# Mutating a minibinder against an archaeal triose-phosphate isomerase

The target was triose-phosphate isomerase from an unclassified archaeon.

Target sequence: MVKGEIMKPIIIVNFKAYREGLGSQGLELAQLLSKYENVIMSVPAPLIGIIAGLSMHNMACDRKAGVFAQHVDAVTDGAHTGSITAAEVKEAGATGSLVNHSERRIPFNDIKKIISVLRTEKLTSILCCQNLKEAVKFKKLKPDYLAYEPKELIGGDASVSDTKPGIIKDIVEAVKPVKILVGAGIKTRKDIQKSIKLGAYGVLIASGVIKAEDKKKIIKELIE

Starting binder sequence: MSEEEKRLVTRLIDQIEDAVVLLIRFANEAKRNGDESSERAVRIVIEVIEKFLDELEELLERSS

Predicted starting complex, target first:
């Protein structure tokens, strides 16, 4: 980043497994999001190909929204019936994946393997952590991003930027040069701006976008 | 290493990681207060402890 320039924060829109992110509703939302180069859509594996295709066909500009897997398994290609591999999500059009999300925690040895496999496939890694201790431990794996989502705020209404500003600052400082994303309770542009002021590179949002009644309005509020 | 020994090393790593978190918070507070000598001293201690953690984690990895 050039000194003195204001860069748009990265916005991870995590579809999770909400019904509103499936079918025609999900594709309509993905099409709206696809034109924003600072957006990454983290989508269910079956939707990666369709949504990545929308990003390709909806564009007249050089850059478009990224599409990520929500998880990949700690296996390489081969005899792994039912697994989601880094290679297959890449072939479907994903450019990265979330790892160790709070709703799908995995053992540390699997995290290490997944980060390595993502790197080999040249896929971006977003490694999730719940506290400063995990952030410090996980930075040694050199993920492309760490995503801080405190366990006690997951599924609640309190935003991480209002509740945990000191911890965010501590994490940002402790894990340099690894870039930090923050999540939990991000609902407004003010929440995003606070997160950036604290040193985050961007945010993760799920229900605030996926379940919004007026998708165009929420995109204008949070992403534009 | 035995399963019991692996569990012991894992507990030691966990306890040392708790201490590192406290030291990081002290160093960050010293930085916010402009206390450069305390910040530097604490960060040197953190670096040494993180090397010990690396050795313990390597021991577990060789045993896997």
């Amino acid at each position: 980043m050039v000194k003195g320039e204001i860069m748009k924060p990265i916005i991870i829109v995590n579809f999770k497994a909400y019904r509103e992110g499936l079918g025609s509703q999900g594709l309509e939302l993905a099409q709206l999001l696809s034109k924003y180069e600072n957006v990454i859509m983290s989508v269910p594996a079956p939707l990666i190909g369709i949504i990545a295709g929308l990003s390709m066909h909806n564009m007249a500009c050089d850059r478009k929204a990224g599409v990520f897997a929500q998880h990949v398994d700690a296996v390489t290609d081969g005899a792994h019936t039912g697994s989601i591999t880094a290679a297959e999500v890449k072939e479907a059009g994903a450019t990265g994946s979330l790892v160790n999300h709070s709703e799908r925690r995995i053992p540390f040895n699997d995290i290490k393997k997944i980060i390595s496999v993502l790197r080999t496939e040249k896929l971006t890694s977003i490694l999730c952590c719940q506290n400063l201790k995990e952030a410090v431990k996980f930075k040694k794996l050199k993920p492309d991003y760490l995503a801080y989502e405190p366990k006690e705020l997951i599924g609640g209404d309190a935003s991480v930027s209002d509740t945990k500003p000191g911890i965010i600052k501590d994490i940002v400082e402790a894990v340099k040069p690894v870039k930090i994303l923050v999540g939990a309770g991000i609902k407004t542009r003010k929440d995003i701006q606070k997160s950036i002021k604290l040193g985050a590179y961007g945010v993760l949002i799920a229900s605030g976008v996926i379940k919004a009644e007026d998708k165009k309005k929420i995109i204008k509020e949070l992403i534009e | 290493m035995s399963e019991e020994e692996k569990r012991l090393v894992t507990r030691l790593i966990d306890q040392i990681e708790d201490a590192v978190v406290l030291l990081i918070r002290f160093a960050n507070e010293a930085k916010r207060n402009g206390d450069e000598s305390s910040e530097r001293a604490v960060r040197i201690v953190i670096e040494v402890i993180e090397k010990f953690l690396d050795e313990l984690e390597e021991l577990l990895e060789r045993s896997s």

All structures were modelled and all effects on binding were predicted from those models, with nothing measured.

## Trial 1: S37E

S37E, in the binder's second helix, was predicted to be neutral. Neither serine nor glutamate made a steady contact with the target, so the added charge had no evident partner. The starting design remained the incumbent.

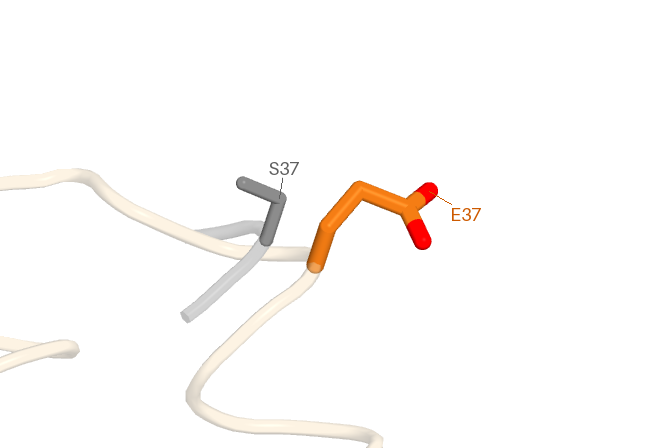
S37E, with the old side chain in gray and the new one in orange; target residues, blue in close-ups, are too distant to be drawn here. Throughout, dashed lines are the polar contacts of just the one model drawn; the text goes by what most predictions agree on, which may be fewer bonds.

## Trial 2: V21A

V21A, in the first helix, left computed binding about the same and was not kept. Valine rested against target L132 and K133, and alanine still reached both, suggesting that a small nonpolar group was enough here.

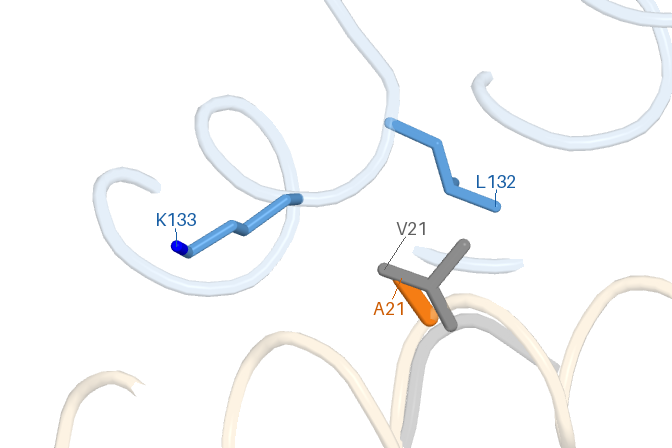
V21A beside target L132 and K133.

## Trial 3: R25K

With R25K, a turn further along, the design ranked about level with the incumbent. Lysine preserved the packing against target L132 but lost arginine's salt bridge to target D170. In this background, a long, positive side chain apparently sufficed without that bridge. Arginine stayed.

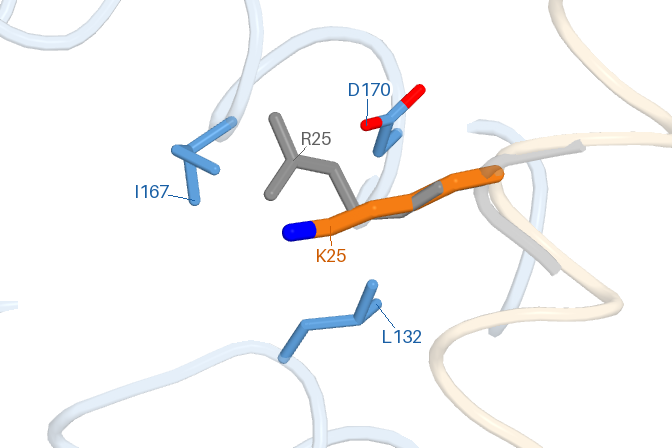
R25K with target L132, I167 and D170.

## Trial 4: N28G

N28G, in the first helix, was predicted to boost binding greatly. Asparagine had hydrogen-bonded to target D170 and lain against both D170 and E173, whereas glycine only grazed D170. The gains appeared nearby: binder I24 now met target L132, and binder R25 lay against target I167 and hydrogen-bonded to the backbone of target G166.

Glycine usually costs a helix some stability, but having no side chain allows a close approach to another surface. Asparagine may have acted as a spacer, holding its neighbours away from better contacts. This design became the incumbent.

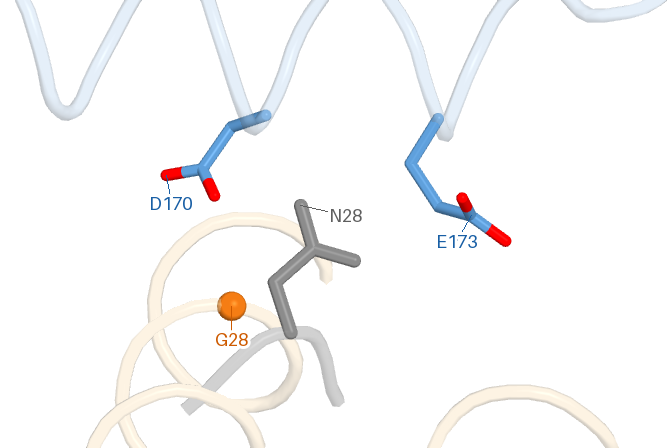
N28G opposite target D170 and E173.

## Trial 5: G28S

Predicted affinity decreased sharply with G28S. Serine restored a hydrogen bond to target D170, but the contacts that binder I24 and R25 had just gained disappeared. This supported the spacer interpretation: even a small polar side chain seemed to cost more in the surrounding fit than its hydrogen bond repaid. Glycine was retained.

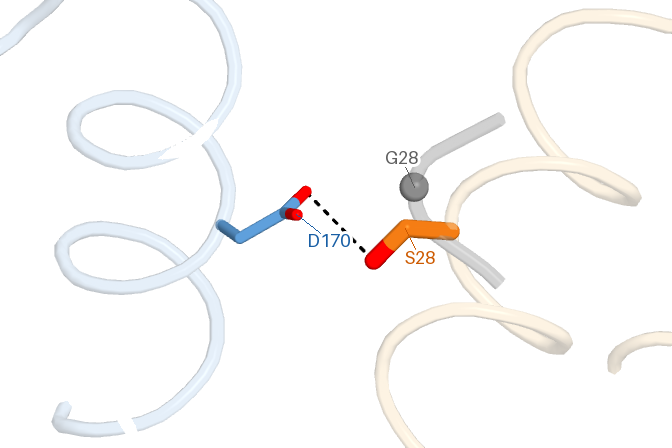
G28S next to target D170.

## Trial 6: D14N

D14N, earlier in the first helix, was predicted to be neutral and was not adopted. Aspartate's salt bridge to target K133 became a hydrogen bond from the similarly shaped asparagine. An uncharged polar partner seemed to serve this lysine about equally well.

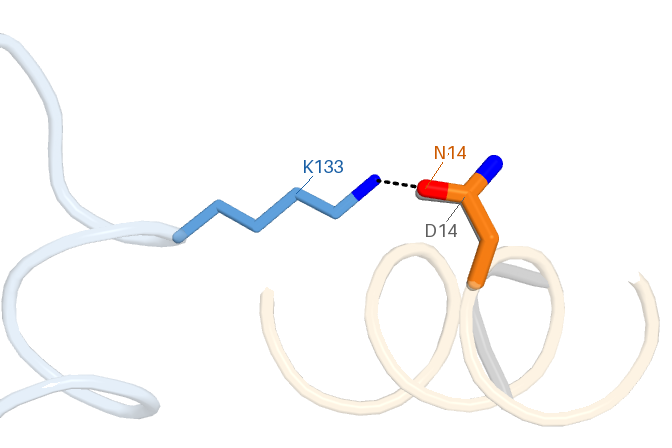
D14N alongside target K133.

## Trial 7: R25Y

R25Y ranked far lower than the incumbent and was discarded. Arginine had stretched across target L132 and I167 while bonding to the G166 backbone and pairing with D170. Tyrosine managed only a glancing contact with target D170. Its rigid, uncharged ring probably could not follow the path of arginine's flexible chain.

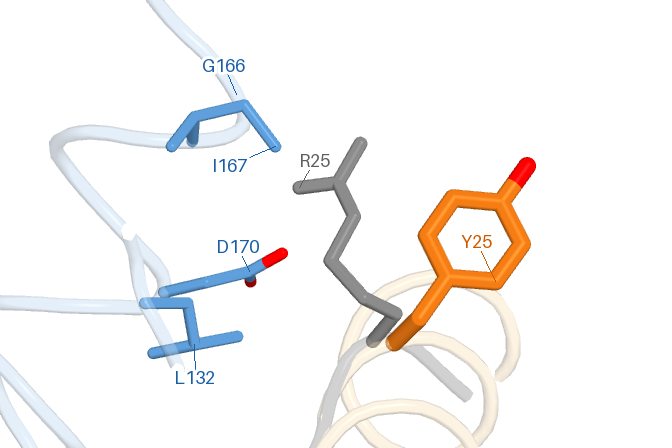
R25Y among target L132, G166, I167 and D170.

## Trial 8: D14W

Computed binding went down steeply with D14W. Tryptophan gave up the salt bridge to target K133 and scarcely reached that lysine, and new packing between binder R25 and target D170 did not compensate. Since asparagine had been tolerated, the likely problem was the missing polar interaction or the added bulk, more than the lost charge. Aspartate stayed.

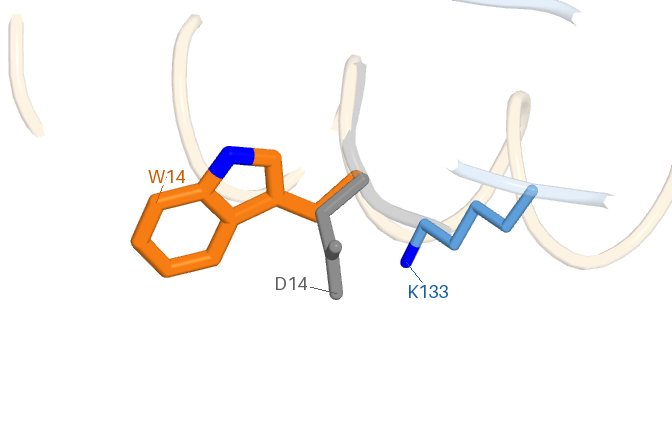
D14W near target K133.

## Trial 9: R25V

R25V was predicted to diminish binding, so the incumbent stood. Valine only brushed target L132 and D170, and the contacts with target G166 and I167 were gone. Although nonpolar, it was presumably too short to cover the hydrophobic patch, and it had no polar tip.

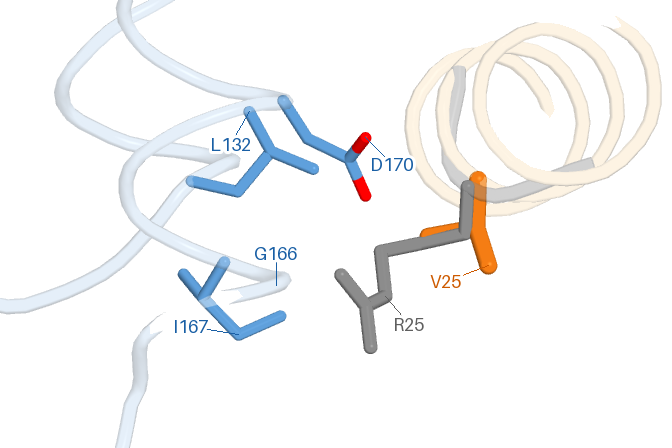
R25V with target L132, G166, I167 and D170.

## Trial 10: R25E

The charge reversal R25E was predicted to be deleterious and was dropped. Glutamate still leaned on target L132 but lost arginine's other contacts. A carboxylate cannot donate a hydrogen bond to a backbone carbonyl, and it would be expected to repel target D170.

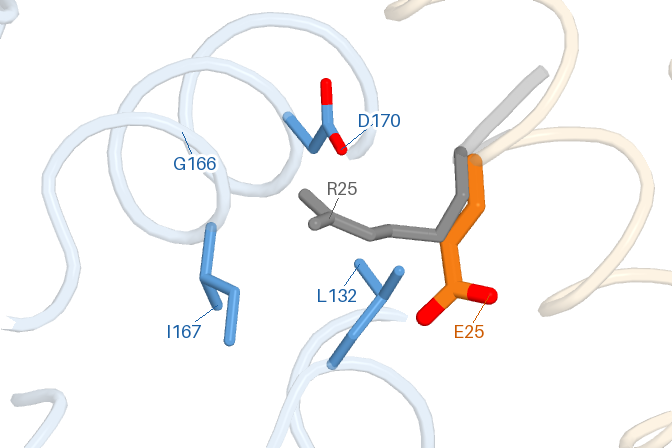
R25E facing target L132, G166, I167 and D170.

## Trial 11: V21I

With V21I, predicted affinity decreased. Isoleucine kept the packing against target L132 and K133 and also reached V136, so the contacts alone did not explain the result. Given that alanine had been tolerated in the starting design, the extra bulk may have hindered close seating of the helix. Valine was retained.

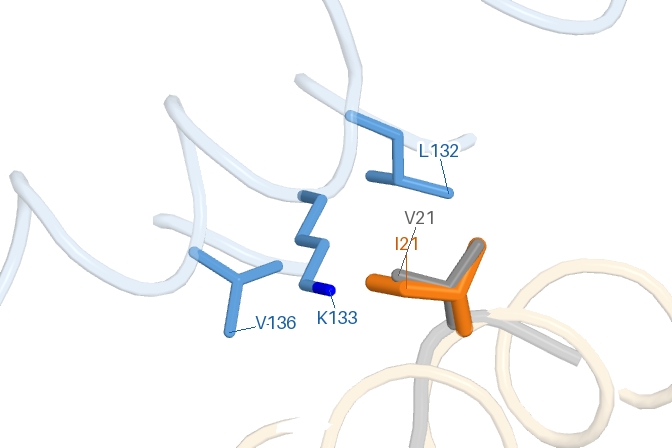
V21I against target L132, K133 and V136.

## Trial 12: E17Y

E17Y, in the first helix, was predicted to be beneficial. Glutamate had touched target K133 and formed a salt bridge with K137. Tyrosine traded that bridge for packing across target K133, V136 and K137 and a hydrogen bond to K140. Binder E50 also gained a salt bridge to target K139.

Lysines have long hydrocarbon stems beneath their charges, and together with the valine these plausibly offered a bed for the ring while its hydroxyl reached an amino group. The design carrying N28G+E17Y became the incumbent.

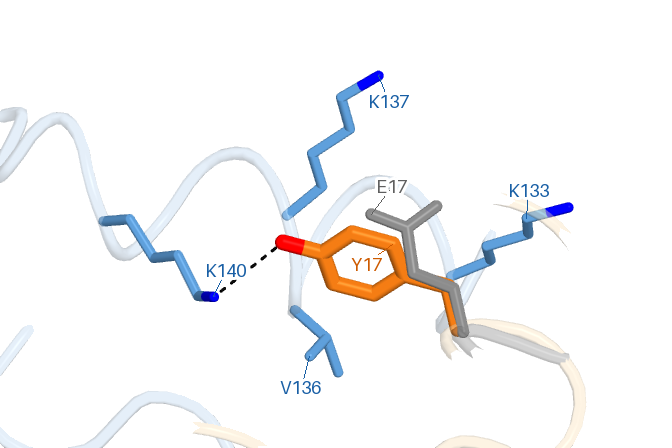
E17Y with target K133, V136, K137 and K140.

## Trial 13: Y17W

Y17W ranked lower, and tyrosine stayed. Tryptophan lay against target V136, K137 and K140 but lost the K133 contact and the hydrogen bond to K140. Binder E50 also replaced binder E57 in a salt bridge to that lysine. The site seemed to prefer tyrosine's shape and hydroxyl to a larger aromatic surface.

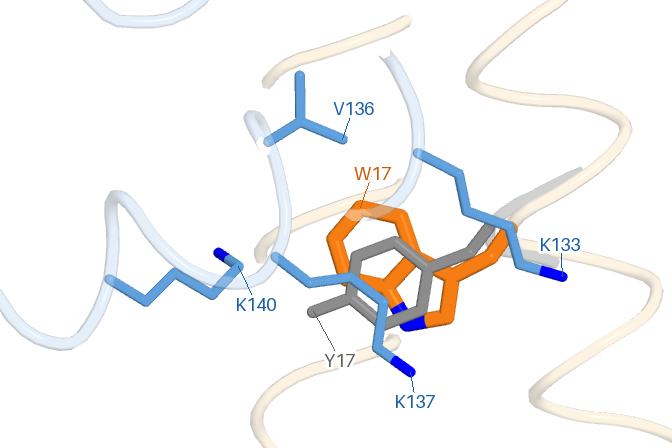
Y17W among target K133, V136, K137 and K140.

## Trial 14: R25A

Computed binding went down with R25A, which was not kept. Truncation removed the packing against target L132 and I167 and reduced the D170 salt bridge to a marginal contact. As with valine, the side chain probably lacked the necessary reach.

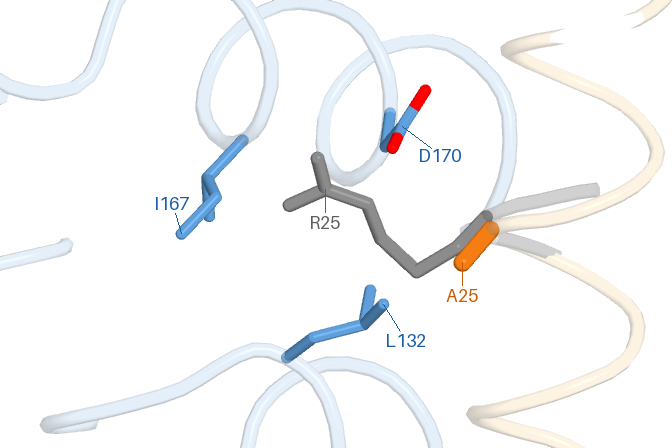
R25A beside target L132, I167 and D170.

## Trial 15: R32D

R32D, near the end of the first helix, left predicted affinity essentially unchanged. The salt bridge to target D170 was lost, aspartate just skimmed target K169, and binder Y17 picked up packing against target K140. The bridge appeared dispensable, perhaps because binder R25 also paired with target D170. The incumbent stood.

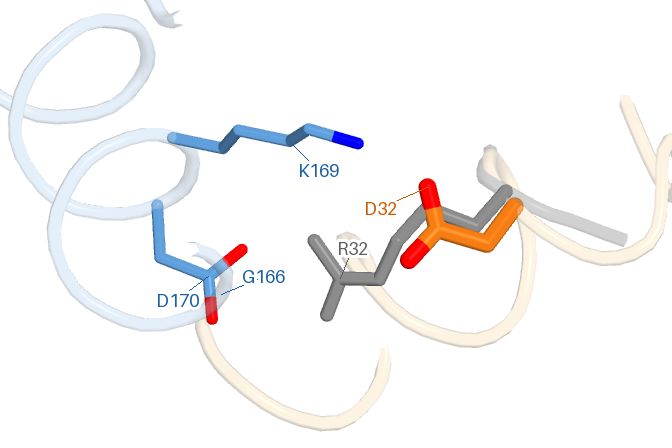
R32D near target G166, K169 and D170.

## Trial 16: I24R

I24R, in the first helix, was predicted to be strongly deleterious. Isoleucine had fitted against target L132, D170 and A174, of which arginine kept only A174. Binder R25 also lost target I167, and binder E50 lost its bridge to target K139. Placing a long, charged side chain in this largely nonpolar spot probably unsettled the wider interface. Isoleucine was retained.

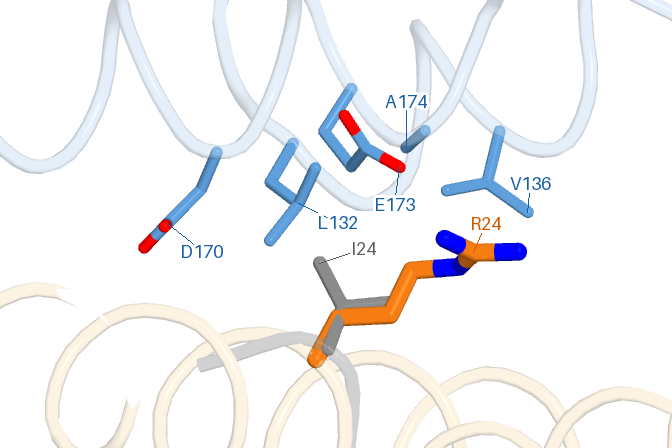
I24R with target L132, V136, D170, E173 and A174.

## Trial 17: E57K

E57K, in the second helix, was predicted to diminish binding and was set aside. Glutamate's salt bridge to target K140 gave way to a faint contact between like charges, and binder Y17 lost its hydrogen bond to the same lysine. The glutamate may have helped hold target K140 within the tyrosine's reach.

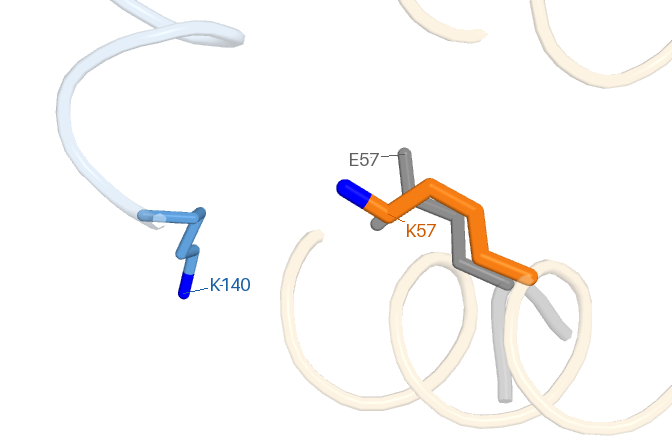
E57K opposite target K140.

## Trial 18: V20I

V20I, in the first helix, ranked about the same as the incumbent and was not carried forward. Both side chains made only light contact with target V136, so the extra carbon apparently found nothing more to engage.

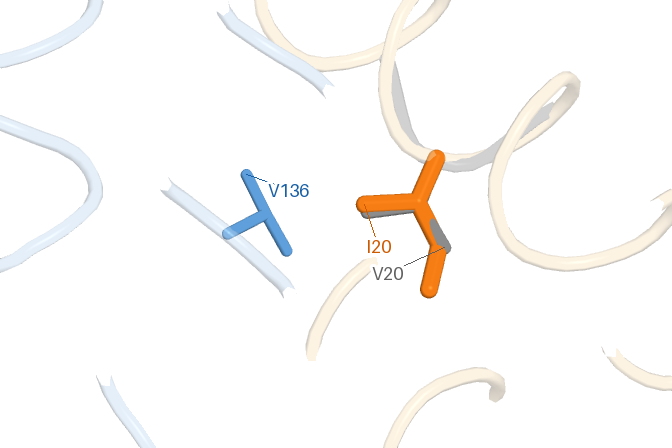
V20I next to target V136.

## The design with N28G+E17Y

The best design overall carried N28G+E17Y. It ranked far higher than the start, and its interface was modelled with confidence.

Final binder sequence: MSEEEKRLVTRLIDQIYDAVVLLIRFAGEAKRNGDESSERAVRIVIEVIEKFLDELEELLERSS

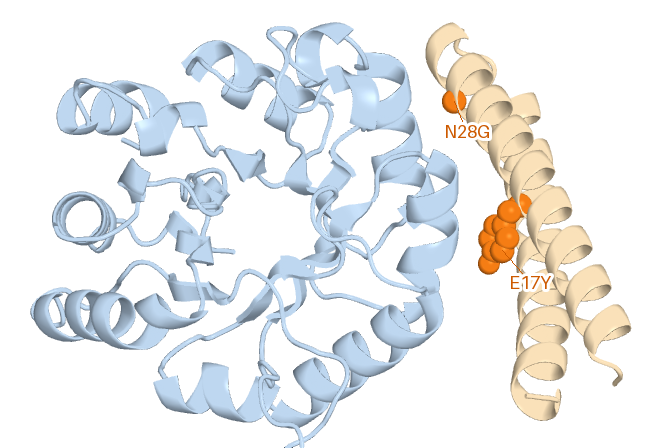
The final complex, with the target in pale blue, the binder in pale orange and the changes from N28G+E17Y as orange spheres.

## What the predictions favored

The binder's first helix carried the core of the interface. The predictions favored tyrosine at 17 against the target's lysine-rich surface around V136, a small nonpolar residue at 21, and isoleucine at 24 against target L132 and A174. At 25 they favored a long, flexible, positive side chain: arginine spanned target L132, I167 and D170, while lysine matched it in the starting design but was not retested. Glycine at 28 gave the largest predicted gain, probably by letting its neighbours settle closer.

Around this core, the predictions favored a small polar partner for target K133 at binder position 14 and an acidic partner for target K140 at 57. Binder positions 20, 32 and 37 tolerated the mutations tried. The models argued against tryptophan at 14 or 17, extra bulk at 21, arginine at 24, short, aromatic or acidic residues at 25, lysine at 57, and even a side chain as small as serine's at 28.